An arginine on a loop of the target, met by both backbone and side chains of the binder, is the most distinctive residue of this site on a DUF3297 domain-containing protein from Aquabacterium. The binder is a 69-residue minibinder. All structures and outcomes described here come from computation, and no affinity has been measured.

Target sequence: MSDNHAERPALPDHLAVDPRSPHHDRTVLAHDIGIRFNDKERHDVEEYCISEGWVKVAAGKTVDRKGRPLLIKLKGKVEVFYR

Starting binder sequence: GIFKVDFAGVEDEFPIDGKFTREEYESYSHVLDIMEEEIEENGSAEEIRQFREFKPAILEFIRKAIENQ

Computed backbone of the complex, before any changes:
Amino acid sequence: MSDNHAERPALPDHLAVDPRSPHHDRTVLAHDIGIRFNDKERHDVEEYCISEGWVKVAAGKTVDRKGRPLLIKLKGKVEVFYR
Amino acid sequence: GIFKVDFAGVEDEFPIDGKFTREEYESYSHVLDIMEEEIEENGSAEEIRQFREFKPAILEFIRKAIENQ
């Protein structure tokens, strides 16, 4: 059991909490992940991409015509970390 | 159709077909309020001014589309 010291997978460049997204990763999302956007931590991020430099945040409880959360894309510096 | 907007690195897409509900009006109004908050944090004075003109215009478009149904 070589990973009992909480050795965690490398955080991906692109990650989404939506299980229907091709960027969903259950193994990574089982951990407590912090996201910093433009040097301030955010807690409302639904998806990020480090290399492209953006996060997507939920617009409250609003949904699109297919019942999926409406998202707003914020362009900027993205840093991610495990807590 | 879809109308894509970008103000100060804050992006979203808005449908521009003429078939809206009052619930959708309320949803887009809320989205625009949240976008305004993000734009005010990072936008130039000109970008903020432009968004403040855009916001009522798109909401009026949606409202008129509802009135014509």

That arginine, target Arg65, forms a salt bridge with binder Glu24, hydrogen-bonds to the backbone of binder Lys19 and rests against binder Pro15. Elsewhere, binder Gly9 and Glu11 make backbone-to-backbone hydrogen bonds with a target strand at Lys75 and Lys73, while binder Val10 lies against target Leu74. The binder's first helix covers target Ala59, Thr62, Leu70 and Ile72. Each mutant is made from, and compared with, the best design so far, called the incumbent.

Mutating binder proline 15 to lysine is predicted to be damaging. The proline, in the second strand, lies against target Arg65, whereas the lysine mutant cannot be placed on the target with confidence. A positive charge beside the arginine may be unwelcome, or the proline may help to shape the strand. The starting design remains the incumbent.

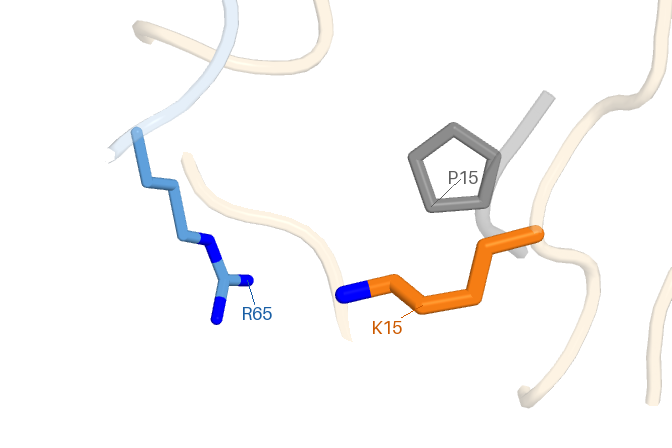
Binder proline 15 to lysine is shown beside target Arg65, with the old side chain in gray, the new one in orange and the target residue in blue. In every panel, a dashed line is a polar contact in that particular model; only those that persist from model to model count as bonds in the text.

The next mutant combines glycine 9 to aspartate with valine 10 to tryptophan, and predicted affinity falls sharply. In the incumbent, the loop glycine bonds to the backbone of target Lys75 and the valine, in the second strand, contacts target Leu74. The mutant has no reliable bound arrangement. Glycine may allow a turn that aspartate resists, and tryptophan may be too bulky, but the two effects cannot be separated.

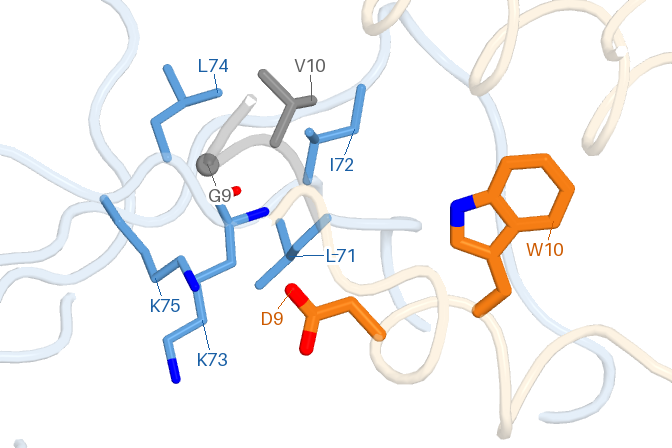
Glycine 9 to aspartate and valine 10 to tryptophan are laid onto the earlier design's pose, alongside target residues Leu71 to Lys75.

Aspartate 6 to glycine together with glutamate 38 to methionine leaves predicted affinity about the same. The first strand loses its salt bridge to target Lys75, and binder Glu11 no longer lies against target Lys73. In the first helix, Met38 gives up the salt bridge to target Arg42, keeps contact with Leu74 and reaches Ile72. Added nonpolar contact may offset the lost charge pairs, or those pairs may contribute little. Neither mutation is kept.

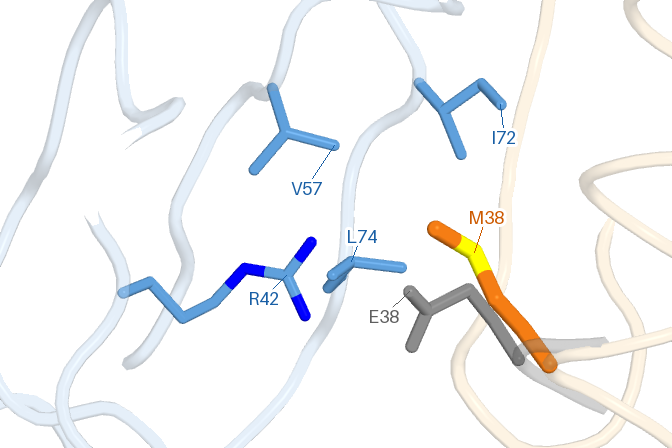
Glutamate 38 to methionine is shown with target Arg42, Val57, Ile72 and Leu74.

Changing valine 10 to methionine on its own produces a large predicted loss. The valine's contact with target Leu74 gives way to a complex too uncertain to interpret. Valine is short, branched and well suited to strands, and a longer side chain may disturb the backbone pairing on either side. That reading also fits the earlier tryptophan mutant.

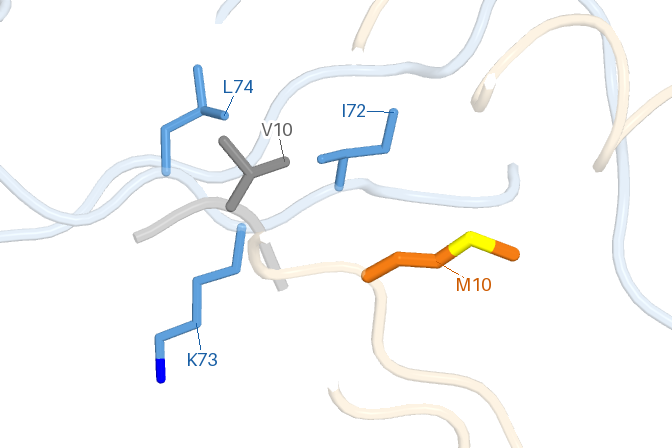
Valine 10 to methionine is superimposed on the earlier design's pose, next to target Ile72, Lys73 and Leu74.

With phenylalanine 20 to leucine, in the loop before the first helix, predicted affinity rises sharply. The phenylalanine only grazes target Arg65, and the leucine makes no lasting contact with the target. Binder Ser27 and Val31 also ease away from target Thr62, so the contacts do not explain the gain. The smaller side chain may let the binder's own fold settle differently. This mutant becomes the incumbent.

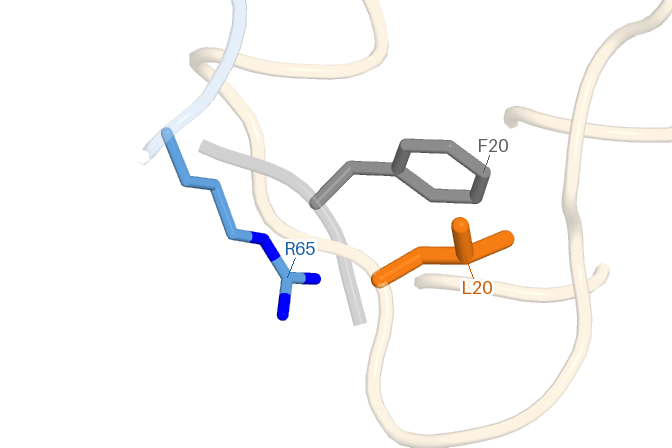
Phenylalanine 20 to leucine is shown near target Arg65.

Serine 27 to asparagine, in the first helix, is predicted to be tolerated, with no clear change. The serine only brushes target Thr62, Val63 and Leu70. The longer asparagine sits against Thr62 and hydrogen-bonds to the backbone of Val63. A new hydrogen bond need not bring a net gain, perhaps because both partners must first shed water. The incumbent keeps its serine.

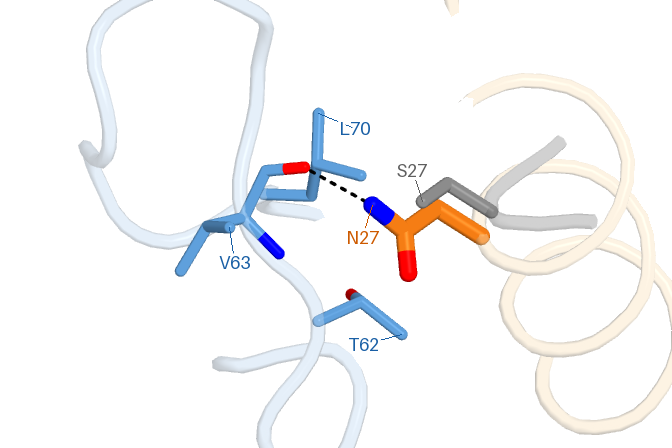
Serine 27 to asparagine is shown with target Thr62, Val63 and Leu70.

In the second helix, phenylalanine 61 to arginine is computed to be neutral. Neither side chain engages the target steadily, although binder Val31 regains contact with target Thr62. Distance from the interface may explain why so great a change in chemistry matters so little. The mutation is not carried forward.

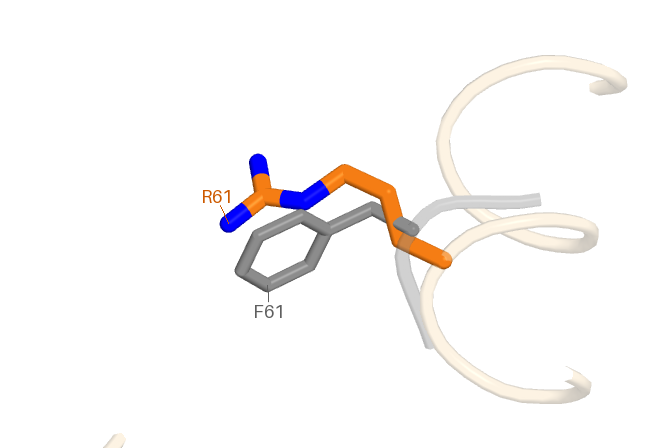
Phenylalanine 61 to arginine is shown, with no target residue near enough to draw.

Pairing proline 15 to aspartate with glutamate 24 to aspartate is computed to be strongly unfavorable. Position 15 has no stable target contact in either this incumbent or the mutant. In the first helix, Asp24 keeps the salt bridge to target Arg65 but, being a methylene shorter than glutamate, no longer lies along the arginine. The lost packing could be responsible, as could removal of the proline, which also accompanies a predicted loss in the lysine mutant.

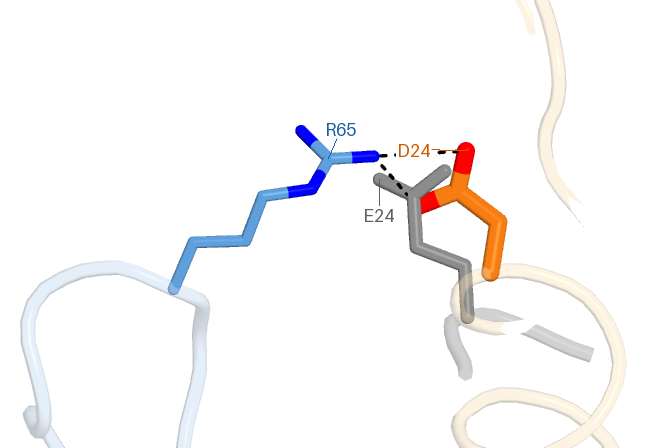
Glutamate 24 to aspartate is shown opposite target Arg65.

Phenylalanine 7 to isoleucine, in the first strand, is predicted to be advantageous. Neither residue holds a contact with the target, so the interface offers no direct explanation. Isoleucine favors strands and might steady the nearby segment that pairs with the target. The mutation joins Leu20 in the new incumbent.

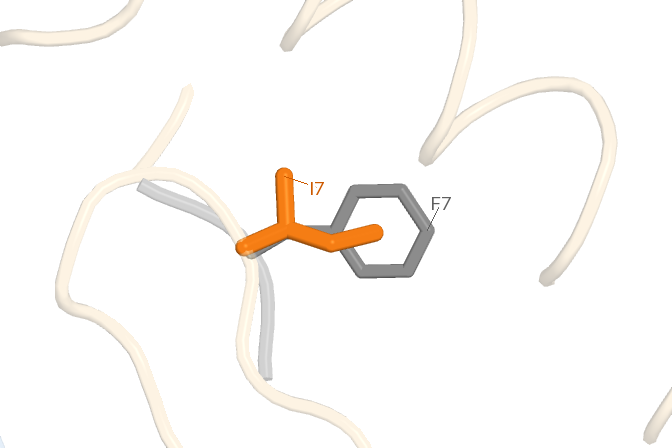
Phenylalanine 7 to isoleucine appears without target residues, none being within drawing range.

Replacing glutamate 23 with arginine in the first helix brings neither a predicted gain nor a loss. The glutamate has no persistent partner on the target, and the arginine only skims target Val63. This position seems too peripheral for its charge to matter, and the incumbent stands.

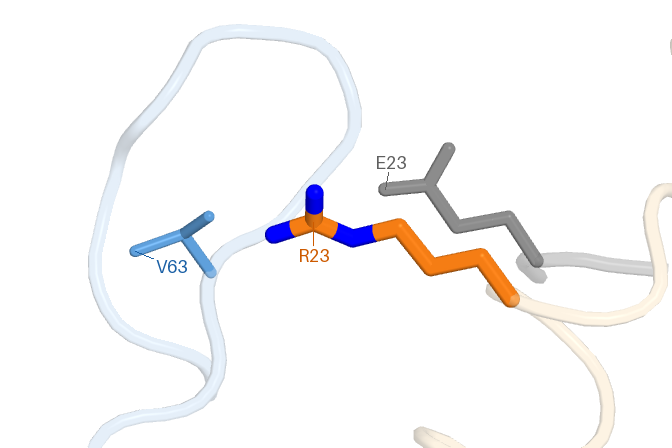
Glutamate 23 to arginine is shown near target Val63.

For aspartate 12 to phenylalanine, in the second strand, predicted affinity is essentially unchanged. The aspartate lightly touches target Leu71 and Ile72, whereas the ring rests on both and on Leu70. Binder Glu24, Ser27 and Tyr28 also close up against target Arg65, Thr62 and Leu70, respectively. An aromatic ring is a reasonable match for this nonpolar patch, and the contacts do not reveal why it brings no benefit. Asp12 is retained.

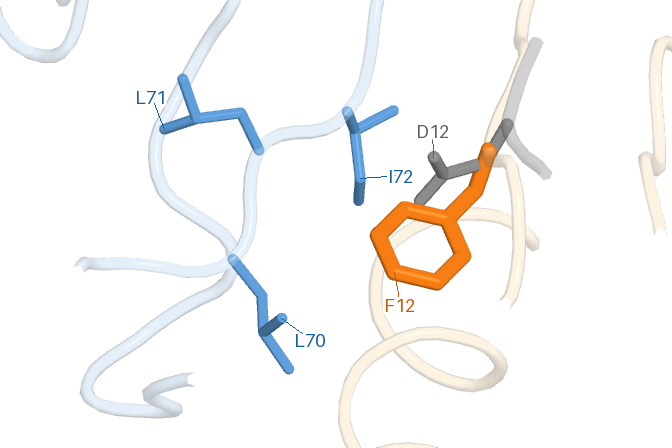
Aspartate 12 to phenylalanine is shown with target Leu70, Leu71 and Ile72.

A mutant carrying serine 27 to lysine and histidine 30 to asparagine, both in the first helix, has much lower predicted affinity. Lys27 contacts target Thr62 and bonds to the backbone of target Val63, as asparagine does there, and binder Val31 returns to Thr62. However, His30 both rests on Thr62 and hydrogen-bonds to it, while Asn30 scarcely reaches it. The loss may reflect that weaker contact, or the added positive charge near a target loop bearing Lys61 and Arg65. Neither mutation is tested alone.

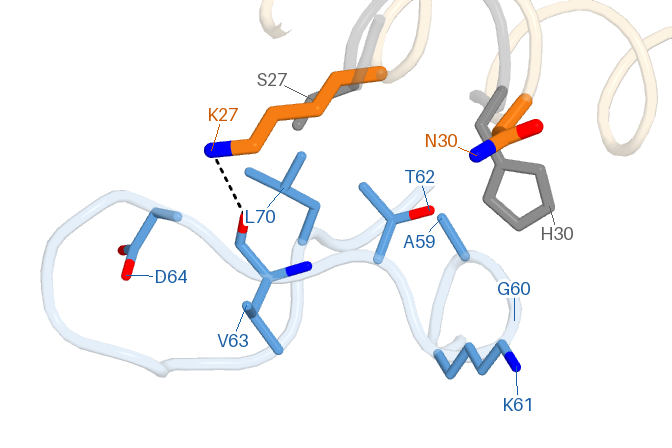
Serine 27 to lysine and histidine 30 to asparagine are shown with target residues Ala59 to Asp64 and Leu70.

Isoleucine 34 to arginine, further along the same helix, is predicted to be tolerated. The isoleucine covers target Ala59 and Ile72. The arginine keeps only the Ala59 contact and brings its positive charge close to target Arg42. Both changes would ordinarily seem costly, so the contacts leave the neutral outcome unexplained. The incumbent keeps Ile34.

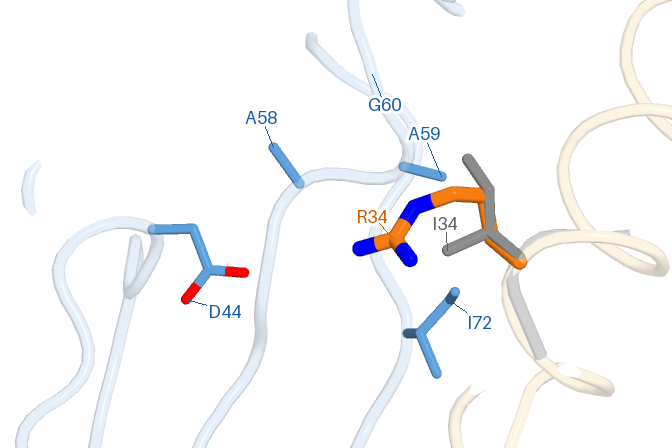
Isoleucine 34 to arginine is shown with target Asp44, Ala58, Ala59, Gly60 and Ile72.

On mutating glutamate 11 to serine, predicted affinity holds level. This second-strand position loses its salt bridge to target Lys75 and its side-chain contact with target Lys73, but the backbone hydrogen bond to Lys73 survives. The backbone therefore seems to matter more here than the side chain. The mutation is not adopted.

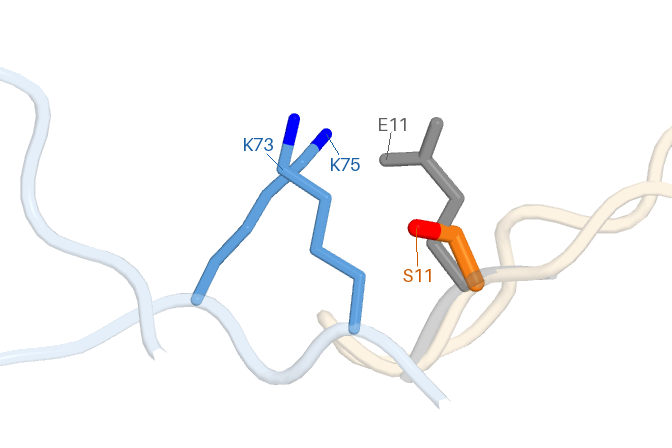
Glutamate 11 to serine is shown with target Lys73 and Lys75.

Combining serine 27 to asparagine with histidine 30 to glutamate is computed to be favorable. Asn27 again meets target Thr62 and bonds to the backbone of Val63, while Glu30 stays against Thr62 without the histidine's hydrogen bond. Binder Glu24 and Val31 gain packing against target Arg65 and Thr62, respectively, and binder Glu41 loses a salt bridge to target Lys40. A negative charge may suit this basic loop. Asn27 alone is neutral in an earlier incumbent, but Glu30 is not tested alone, so the predicted gain belongs to the pair. Both mutations enter the incumbent.

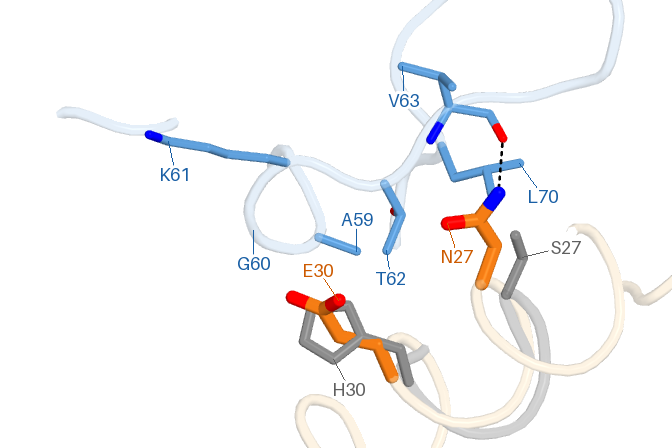
Serine 27 to asparagine and histidine 30 to glutamate are shown with target residues Ala59 to Val63 and Leu70.

Glycine 9 to glutamine with asparagine 27 to isoleucine is predicted to be severely damaging. In the incumbent, both positions hydrogen-bond to the target backbone, at Lys75 and Val63 respectively, whereas the mutant's position on the target is uncertain. An isoleucine side chain cannot form such a bond, and glutamine may strain the loop. Both mutants that replace Gly9 fare badly, though each carries another mutation that could be responsible.

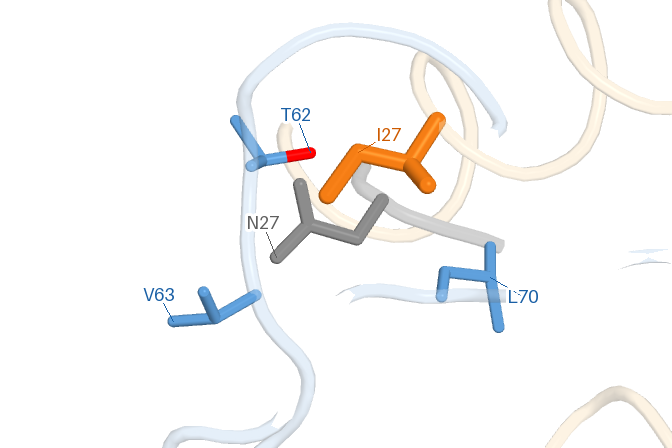
Asparagine 27 to isoleucine is shown with target Thr62, Val63 and Leu70.

Asparagine 27 to leucine gives a predicted loss. Leucine, similar in size but nonpolar, lies against target Thr62 and Leu70 and forfeits the hydrogen bond to the backbone of Val63. With Glu30 present, that polar contact appears to be worth more than extra hydrophobic packing, and Asn27 stays.

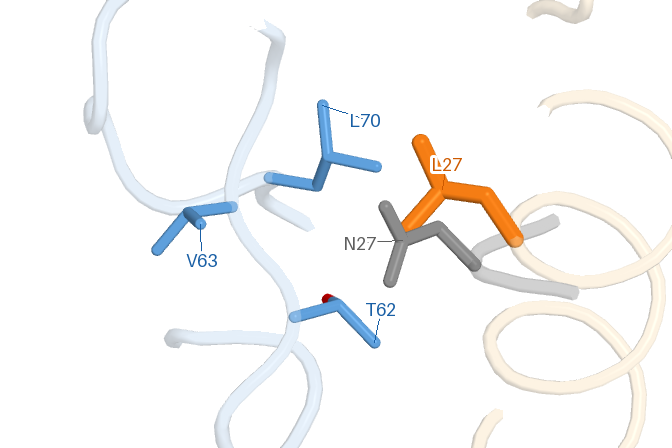
Asparagine 27 to leucine is shown beside target Thr62, Val63 and Leu70.

The best design overall carries phenylalanine 7 to isoleucine, phenylalanine 20 to leucine, serine 27 to asparagine and histidine 30 to glutamate. Its predicted affinity is much higher than that of the starting design, and its interface is modelled with confidence.

Final binder sequence: GIFKVDIAGVEDEFPIDGKLTREEYENYSEVLDIMEEEIEENGSAEEIRQFREFKPAILEFIRKAIENQ

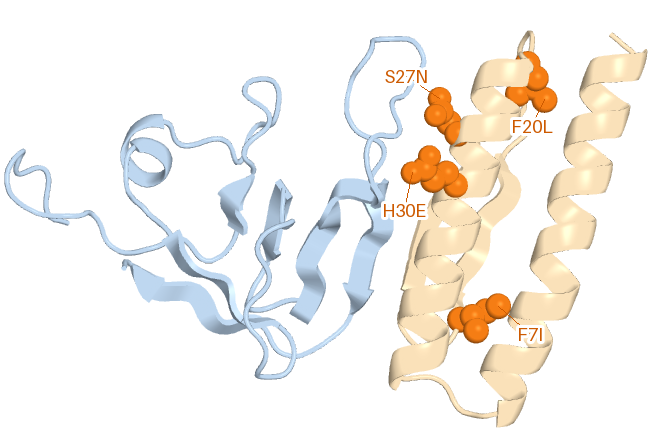
The whole final complex is shown with the target in pale blue, the binder in pale orange and the side chains that differ from the start as orange spheres.

The predictions favor a binder that pairs its backbone with target Lys73 and Lys75, using a compact valine at position 10 against Leu74 and probably a glycine at 9. Position 11 accepts serine as well as glutamate. Binder Val31, Ile34 and Met35 cover the nonpolar patch around target Ile72, although position 34 tolerates arginine. At the target's basic loop, the preferred combination is asparagine at 27 to bond with the Val63 backbone, glutamate at 30 against Thr62, and glutamate at 24, with the backbone of Lys19, to hold Arg65. Within the binder, isoleucine at 7 and leucine at 20 are preferred to phenylalanine despite making no lasting target contact.

The predictions argue against longer side chains at binder position 10, lysine at 15 and nonpolar residues at 27. They also disfavor aspartates at 15 and 24 together, and lysine at 27 combined with asparagine at 30. The salt bridges from positions 6, 11 and 38 appear dispensable in the mutants examined, and extra nonpolar contact at position 12 brings no predicted gain.